# A nanobody against a Lactobacillales topology modulation protein

The binder covers a patch of the target where the end of a helix runs through a short loop into a strand. The helix carries acidic side chains, the loop exposes backbone, and nonpolar groups lie alongside. The target is a topology modulation protein from Lactobacillales, possibly a single domain of it.

Target sequence: MNKVLIIGSPGSGKSTLANNLRTQLRLPLYHLDKINWKNNKDYLSREEFNAELVKVLKTDRWIIDGNYNRTMALRATYADTIIWLDAPRTLCLFRVSKRYFSYFRKQTPFGNPNKLSFKFLLFVWRFKKNNVPNIQQIIDEHGAEKQIIKLTSDEDIATFINSIKQNR

Starting nanobody: QVQLQESGGGLVQAGGSLRLSCAGSGRTSSIDLEAWFRQAPGKEREFVSSIRTSNGKTVYRDSVKGRFTIARDNAANAVYLQMNSLKPEDTAVYYCAARRKYSTYSYWGQGTQVTVSS

The two are predicted to dock like this:
């Protein structure tokens, strides 16, 4: 696996998996949620964002972590591997809440950093309803030639990471 | 439990044609995609073509589009790969594979050798 797309809810373990894969596979890791960042408080336009994304997609080696539904089909076209973190929504909610109260402050992949709002919790709660049909369609339309890895629990994630370590 | 068996491989001259068959048995009702992969000596296994059981939609690797055709015979529970205009670079072991919806290919045949001489 050289071009890895990682998809999942906030709180699904997506960033942790992405960092482990970066280390084990020696692949550059791109967080889409952080690509559109302030350079002296300037955000990339939609066109600039898409252009930067395409530059990465055309390379031979990458991990992309991010859910941006608008570009998911494009990213899936270039990927050789799709990893879908389909964790239970109650676990995702628990983790985002726990992270806010228990850990050092971190940038979140969605919205205001370190802010735990009702809108964000509702987004996490509804992530499967709002996003799974599109993820399924992308896999149906673009996934026939690709490695598809669906992970639903921490045990699944740990087993997968261990299998990669043993193949080094 | 799904069991897959390939047949129809062999030696053929460049420009020739060959038809591979994959017979399926066991619990095939859960299968979403049936596919052909190939592996040349010293290379990684690569996707060739697939067909979706529910609607017959096909996908081809770019290098075989227009030359290879995948088709399914539901009555025989078999999948075929018609390979036309064969090139020496098509030389490989061809594997039949199947997967359940939203999962990796977990059912594989033993493979059949295809050799294309110049």
């Amino acid at each position: 696996m050289n071009k890895v797309l990682i998809i999942g809810s906030p709180g699904s373990g997506k960033s942790t998996l992405a960092n482990n894969l970066r280390t084990q596979l020696r692949l550059p890791l791109y967080h889409l949620d952080k690509i559109n960042w302030k350079n002296n408080k300037d955000y990339l336009s939609r066109e600039e964002f898409n252009a930067e994304l395409v530059k990465v997609l055309k390379t031979d080696r990458w991990i992309i972590d991010g859910n941006y539904n608008r570009t998911m089909a494009l990213r899936a076209t270039y990927a050789d591997t799709i990893i879908w973190l389909d964790a239970p929504r109650t676990l995702c909610l628990f983790r985002v809440s726990k992270r806010y109260f228990s850990y050092f402050r971190k940038q979140t992949p969605f919205g205001n950093p370190n802010k735990l709002s009702f809108k964000f919790l509702l987004f996490v709660w509804r992530f499967k309803k709002n996003n799974v049909p599109n993820i399924q369609q992308i896999i149906d339309e673009h996934g026939a030639e690709k490695q598809i890895i669906k992970l639903t629990s921490d045990e699944d994630i740990a087993t997968f990471i261990n299998s990669i370590k043993q193949n080094r | 439990q799904v069991q897959l068996q390939e047949s129809g491989g062999g030696l053929v001259q460049a420009g020739g044609s060959l038809r591979l068959s994959c017979a399926g048995s066991g619990r095939t009702s859960s299968i979403d995609l049936e596919a052909w992969f190939r592996q040349a000596p010293g290379k990684e296994r690569e996707f060739v073509s697939s067909i979706r059981t529910s609607n017959g939609k096909t996908v081809y690797r770019d290098s075989v589009k227009g030359r290879f055709t995948i088709a399914r015979d539901n009555a025989a529970n078999a999948v075929y790969l018609q390979m036309n205009s064969l090139k020496p670079e098509d030389t490989a072991v061809y594997y039949c594979a199947a997967r359940r919806k939203y999962s990796t290919y977990s059912y594989w045949g033993q493979g059949t050798q295809v050799t294309v001489s110049s």

All structures and binding outcomes here are computed, and none has been measured. Numbering runs sequentially along each chain and follows no antibody scheme.

At the start, binder Arg52 in CDR2 forms a salt bridge with target Asp140, and binder Tyr102 in CDR3 lies against target Trp84, Gln136 and Ile139. Binder Leu33, Phe47 and Val59 gather around target Ala144, while binder Arg99 and Tyr105 hydrogen-bond to the backbone of that loop. Each candidate mutates the best nanobody so far, called the parent.

## 1. Leu33Ile/Tyr105Ile

Flag on Leu33Ile/Tyr105Ile: predicted affinity loss. In the parent, CDR1 Leu33 rests against target Ala144, and CDR3 Tyr105 hydrogen-bonds to that residue's backbone. The candidate has no reliable pose. An isoleucine side chain cannot hydrogen-bond, which may matter at 105, but the two effects cannot be separated. The parent stays.

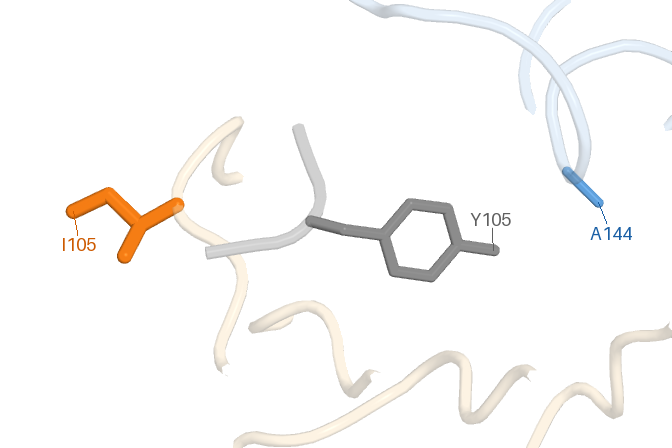
Tyr105Ile near target Ala144, overlaid on the parent's pose, with the old side chain gray, the new one orange and target residues blue. Here and below, any dashes link polar atoms that lie close in one sampled model; the text counts only contacts that most of the models share.

## 2. Leu33Ile/Thr53Arg

Assuming the binder acquires Leu33Ile/Thr53Arg, the complex is predicted to be less stable. Leu33 touches target Ala144, whereas CDR2 Thr53 has no consistent partner. The candidate cannot be placed with confidence, and the contacts do not show which mutation is responsible. Both are dropped.

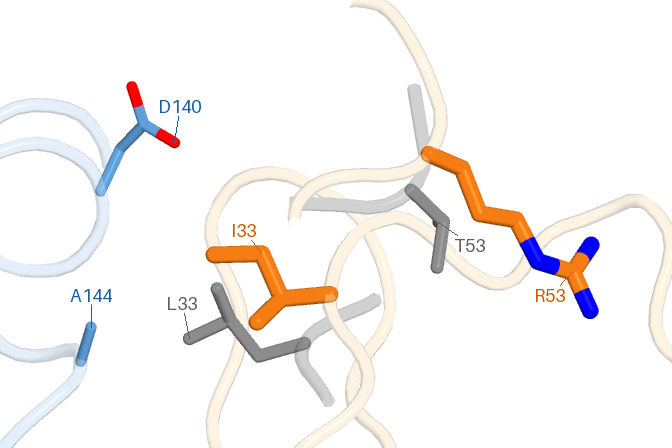
Leu33Ile/Thr53Arg with target Asp140 and Ala144.

## 3. Lys101Arg

Computed affinity after Lys101Arg stands above that of the parent. CDR3 Lys101 only grazes target Asp140, but arginine forms a salt bridge with it. The charge is unchanged, so the gain likely comes from the reach and flat shape of the guanidinium group, which pairs well with a carboxylate. This candidate becomes the parent.

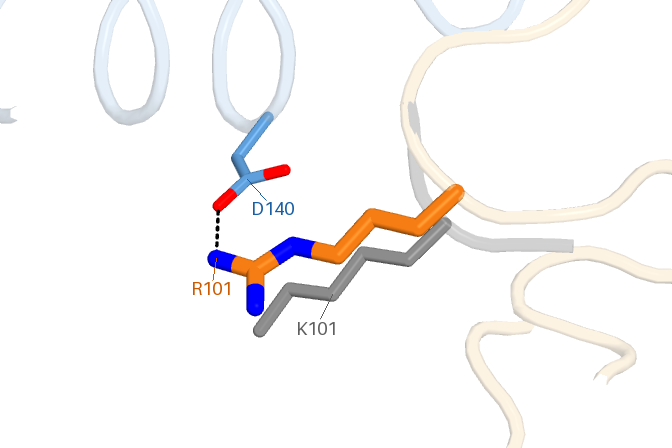
Lys101Arg with target Asp140.

## 4. Ser50Leu/Ser103Met

For the Ser50Leu/Ser103Met variant, modelled binding deteriorates sharply. CDR2 Ser50 sits at the edge of contact with target Ala144, as does CDR3 Ser103 with target Ile148. Larger nonpolar side chains might fill those gaps, yet no credible pose emerges. Crowding at either site is a possible cause. The parent stays.

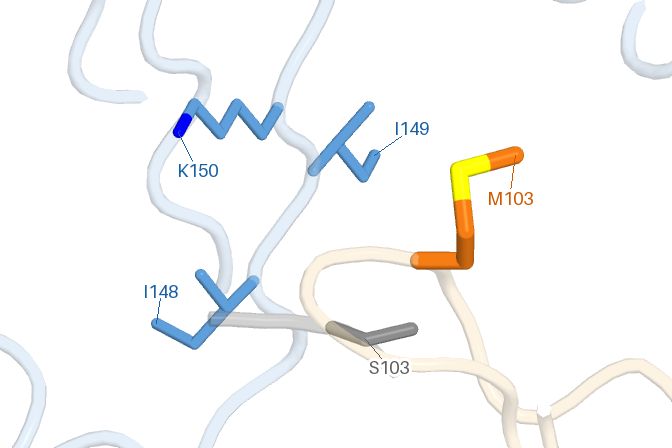
Ser103Met with target Ile148, Ile149 and Lys150.

## 5. Leu33Gln/Tyr102Phe

The binder with Leu33Gln/Tyr102Phe is expected to bind more avidly than the parent. Gln33 keeps the contact with target Ala144, and Phe102 keeps those with target Trp84, Gln136 and Ile139. A ring without a hydroxyl may suit this largely nonpolar patch, although this pair alone cannot assign the credit. Both mutations are carried forward.

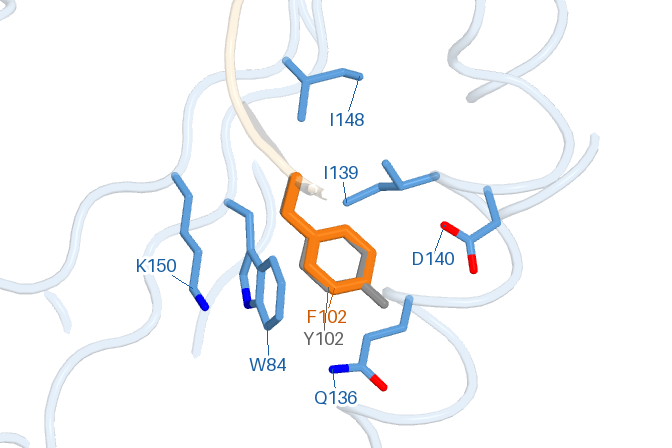
Tyr102Phe among target Trp84, Gln136, Ile139 and their neighbors.

## 6. Ser50Asp/Arg52Tyr

Flag on Ser50Asp/Arg52Tyr: little predicted change in affinity. The pose, however, is different. Arg52's salt bridge, packing and backbone hydrogen bond with target Asp140 give way to Tyr52 lying against target Ile149 and Phe160. Position 50 moves from the fringe of target Ala144 to that of Ile148. The new nonpolar contacts may offset the lost ones, but the result says little about what the original pose tolerates. The parent stays.

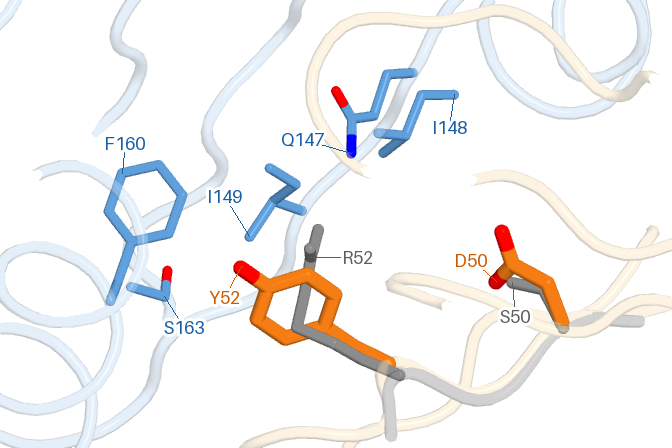
Ser50Asp/Arg52Tyr near target Ile148, Ile149 and Phe160, with the parent overlaid on the new pose.

## 7. Ser50His

Assuming the binder acquires Ser50His, the complex is predicted to be much less stable. Serine lightly touches target Ala144, and with histidine no dependable pose is found. This single mutation suggests that the parent's pose leaves little room at 50, consistent with the leucine variant. Aspartate appears there only in a different pose. Ser50 is kept.

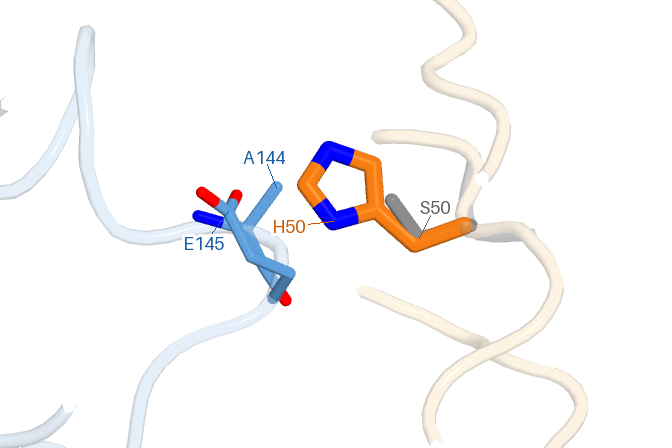
Ser50His near target Ala144 and Glu145, overlaid on the parent's pose.

## 8. Lys57Arg

Computed affinity after Lys57Arg falls far below that of the parent. CDR2 Lys57 makes only glancing contact with target Glu141, and the arginine variant has no trustworthy pose. The contacts do not explain so large an effect, but the swap that helps at 101 evidently does not suit every lysine near an acid. Lys57 is kept.

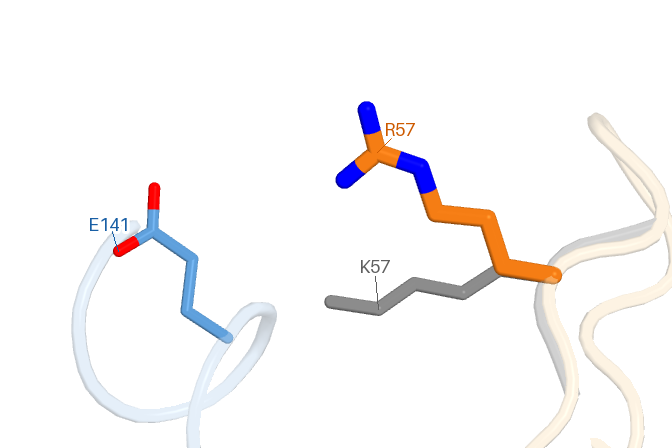
Lys57Arg near target Glu141, overlaid on the parent's pose.

## 9. Val59Ser/Tyr105Gly

For the Val59Ser/Tyr105Gly variant, predicted binding deteriorates greatly. CDR2 Val59 presses on target Ala144, and Tyr105 hydrogen-bonds to the same residue's backbone. The candidate yields no convincing pose. Shrinking both side chains plausibly strips support from the target loop, though their shares of the loss are unknown. The parent stays.

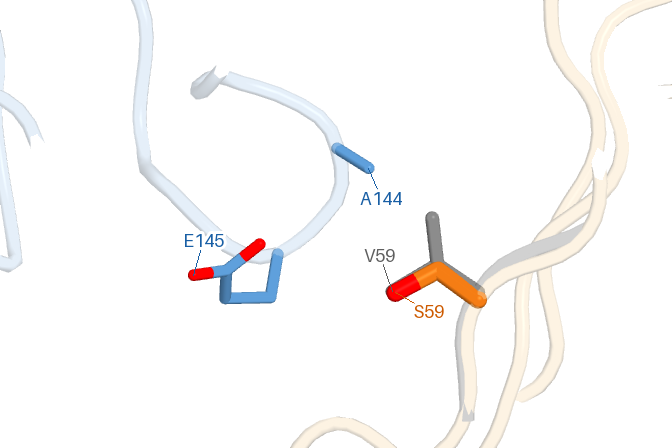
Val59Ser near target Ala144 and Glu145, overlaid on the parent's pose.

## 10. Phe102Tyr

The binder with Phe102Tyr is expected to bind less avidly than the parent. Tyrosine still meets target Trp84, Gln136 and Ile139, and it adds a contact with Lys150 and a hydrogen bond to Gln136. Elsewhere, binder Gln33 loses touch with target Ala144. The hydroxyl may cost more to desolvate than its bond repays, or it may shift the binder. This reversal isolates the preference for Phe102, which is kept.

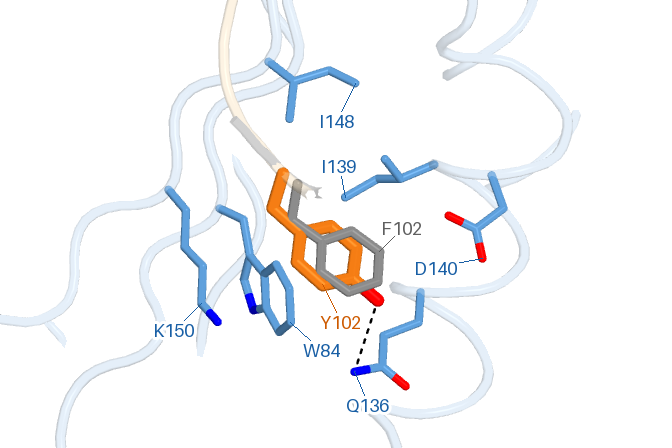
Phe102Tyr among target Trp84, Gln136, Ile139 and Lys150.

## 11. Arg99Tyr/Phe102Ser

Flag on Arg99Tyr/Phe102Ser: large predicted affinity loss. In the parent, CDR3 Arg99 hydrogen-bonds to the backbone of target Gly143 and Lys146, while Phe102 covers the patch around target Trp84. No reliable pose remains. Tyrosine lacks arginine's several hydrogen-bond donors and serine cannot cover what a ring does, so either could be responsible. The parent stays.

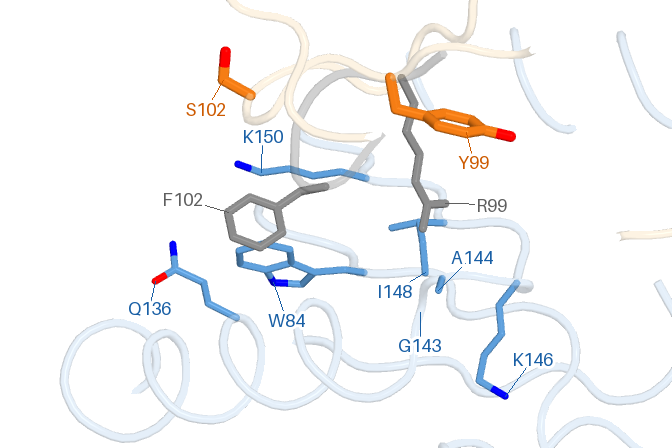
Arg99Tyr/Phe102Ser near target Trp84, Gln136, Gly143 and Lys146, overlaid on the parent's pose.

## 12. Arg52His/Arg101Tyr

Assuming the binder acquires Arg52His/Arg101Tyr, the modelled complex is far less stable. Both arginines form salt bridges with target Asp140 in the parent, and the candidate cannot be placed with confidence. Removing both positive charges probably leaves that acid poorly compensated, especially with binder Asp32 nearby. Both arginines are kept.

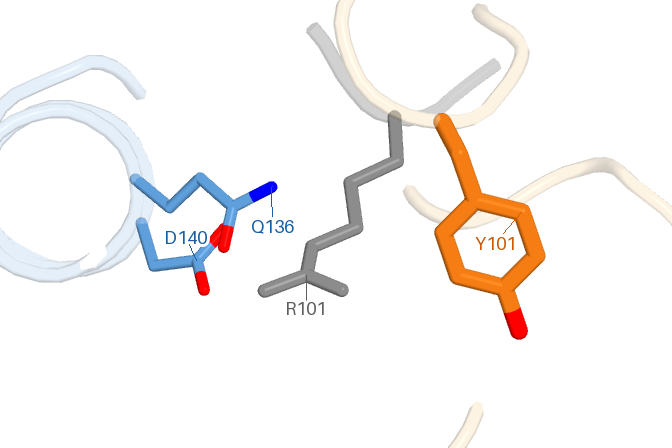
Arg101Tyr near target Gln136 and Asp140, overlaid on the parent's pose.

## 13. Gln33Ile/Thr104Asn

Computed affinity after Gln33Ile/Thr104Asn stands above that of the parent. Ile33 keeps the contact with target Ala144. In CDR3, Asn104 retains threonine's backbone-to-backbone hydrogen bond with target Ile148 and adds another to that residue's backbone, while binder Arg99 loses its bond to target Lys146.

An amide suits an exposed strand edge, and isoleucine suits an alanine methyl, so either may contribute. Ile33 is acceptable here, which suggests that the losses in candidates 1 and 2 reflect its companion mutations or the earlier background. This candidate becomes the parent.

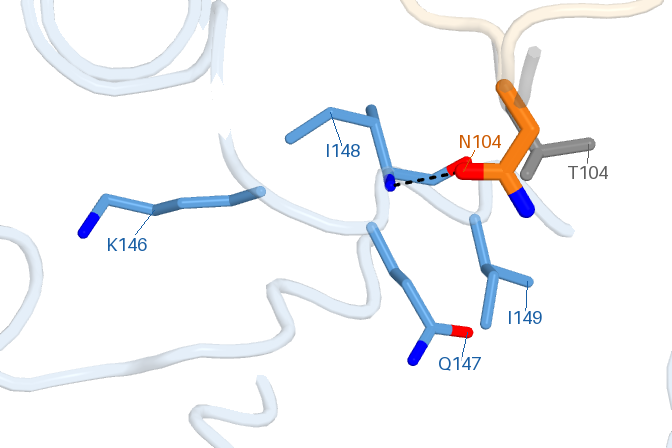
Thr104Asn beside target Lys146, Gln147, Ile148 and Ile149.

## 14. Ser50His/Thr53Arg

For the Ser50His/Thr53Arg variant, predicted binding deteriorates markedly. Ser50 skims target Ala144, Thr53 has no lasting target contact, and the candidate has no credible pose. Ser50His alone has a similar effect in candidate 7, so it may account for this result. The parent stays.

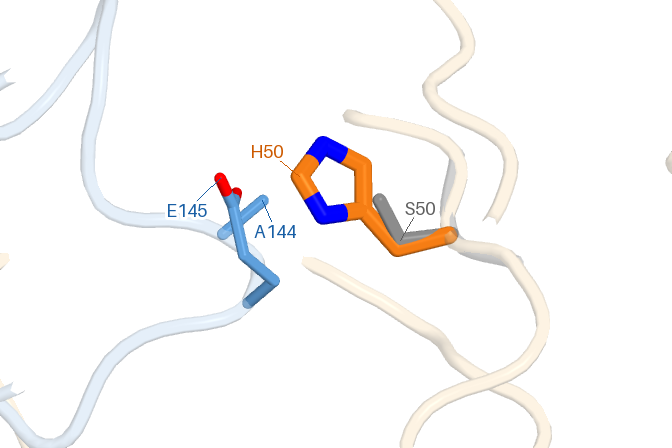
Ser50His near target Ala144 and Glu145, overlaid on the parent's pose.

## 15. Arg52Gly/Asn104Asp

The binder with Arg52Gly/Asn104Asp is expected to bind far less avidly than the parent. Here the parent's Arg52 lies against target Asp140 and hydrogen-bonds to its backbone, while Asn104 bonds twice to target Ile148. No dependable pose survives. Glycine removes the side chain at 52 and aspartate removes the amide donor at 104, and either may contribute. The parent stays.

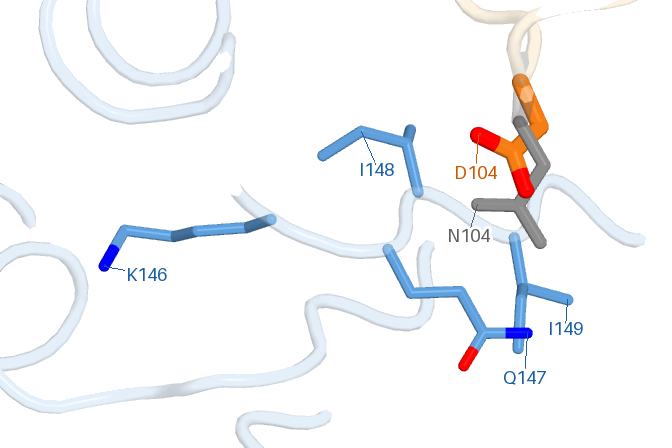
Asn104Asp beside target Lys146, Gln147, Ile148 and Ile149.

## The best design

Candidate 13 is the best overall, differing from the start by Leu33Ile/Lys101Arg/Tyr102Phe/Thr104Asn. Its predicted binding is far better than the starting nanobody's, and its interface is modelled with moderate confidence.

Final nanobody: QVQLQESGGGLVQAGGSLRLSCAGSGRTSSIDIEAWFRQAPGKEREFVSSIRTSNGKTVYRDSVKGRFTIARDNAANAVYLQMNSLKPEDTAVYYCAARRRFSNYSYWGQGTQVTVSS

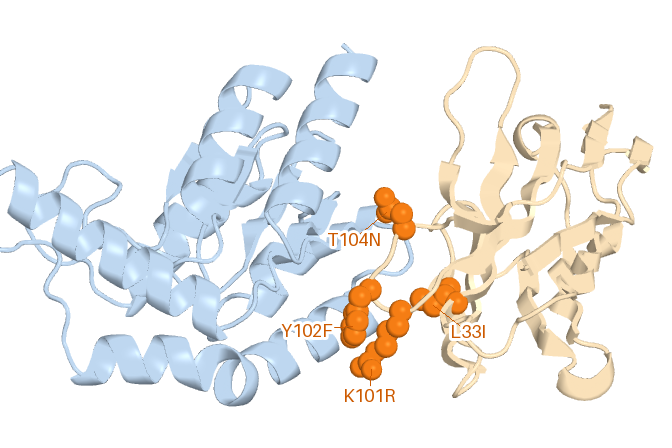
The final complex, with the target pale blue, the binder pale orange and side chains that differ from the start shown as orange spheres.

## What this target wants

The predictions favor arginines around target Asp140: binder Arg101 for a salt bridge, and Arg52 for packing and a backbone hydrogen bond. On target Trp84, Gln136 and Ile139 they favor an aromatic ring at binder position 102, with phenylalanine ahead of tyrosine. These preferences at 101 and 102 are supported by single mutations.

The evidence elsewhere is less direct. The best model surrounds target Ala144 with nonpolar binder residues Ile33, Phe47 and Val59, although position 33 also accepts glutamine. It meets exposed target backbone with hydrogen-bonding side chains: binder Arg99 at Gly143, Tyr105 at Ala144 and Asn104 at Ile148.

The predictions argue against bulk at binder position 50, arginine at 57, removing both positive charges near target Asp140, and paired mutations that strip the loop's partners. They also show that an added hydrogen bond can accompany weaker modelled binding, so each new contact needs weighing against what the rest of the interface loses.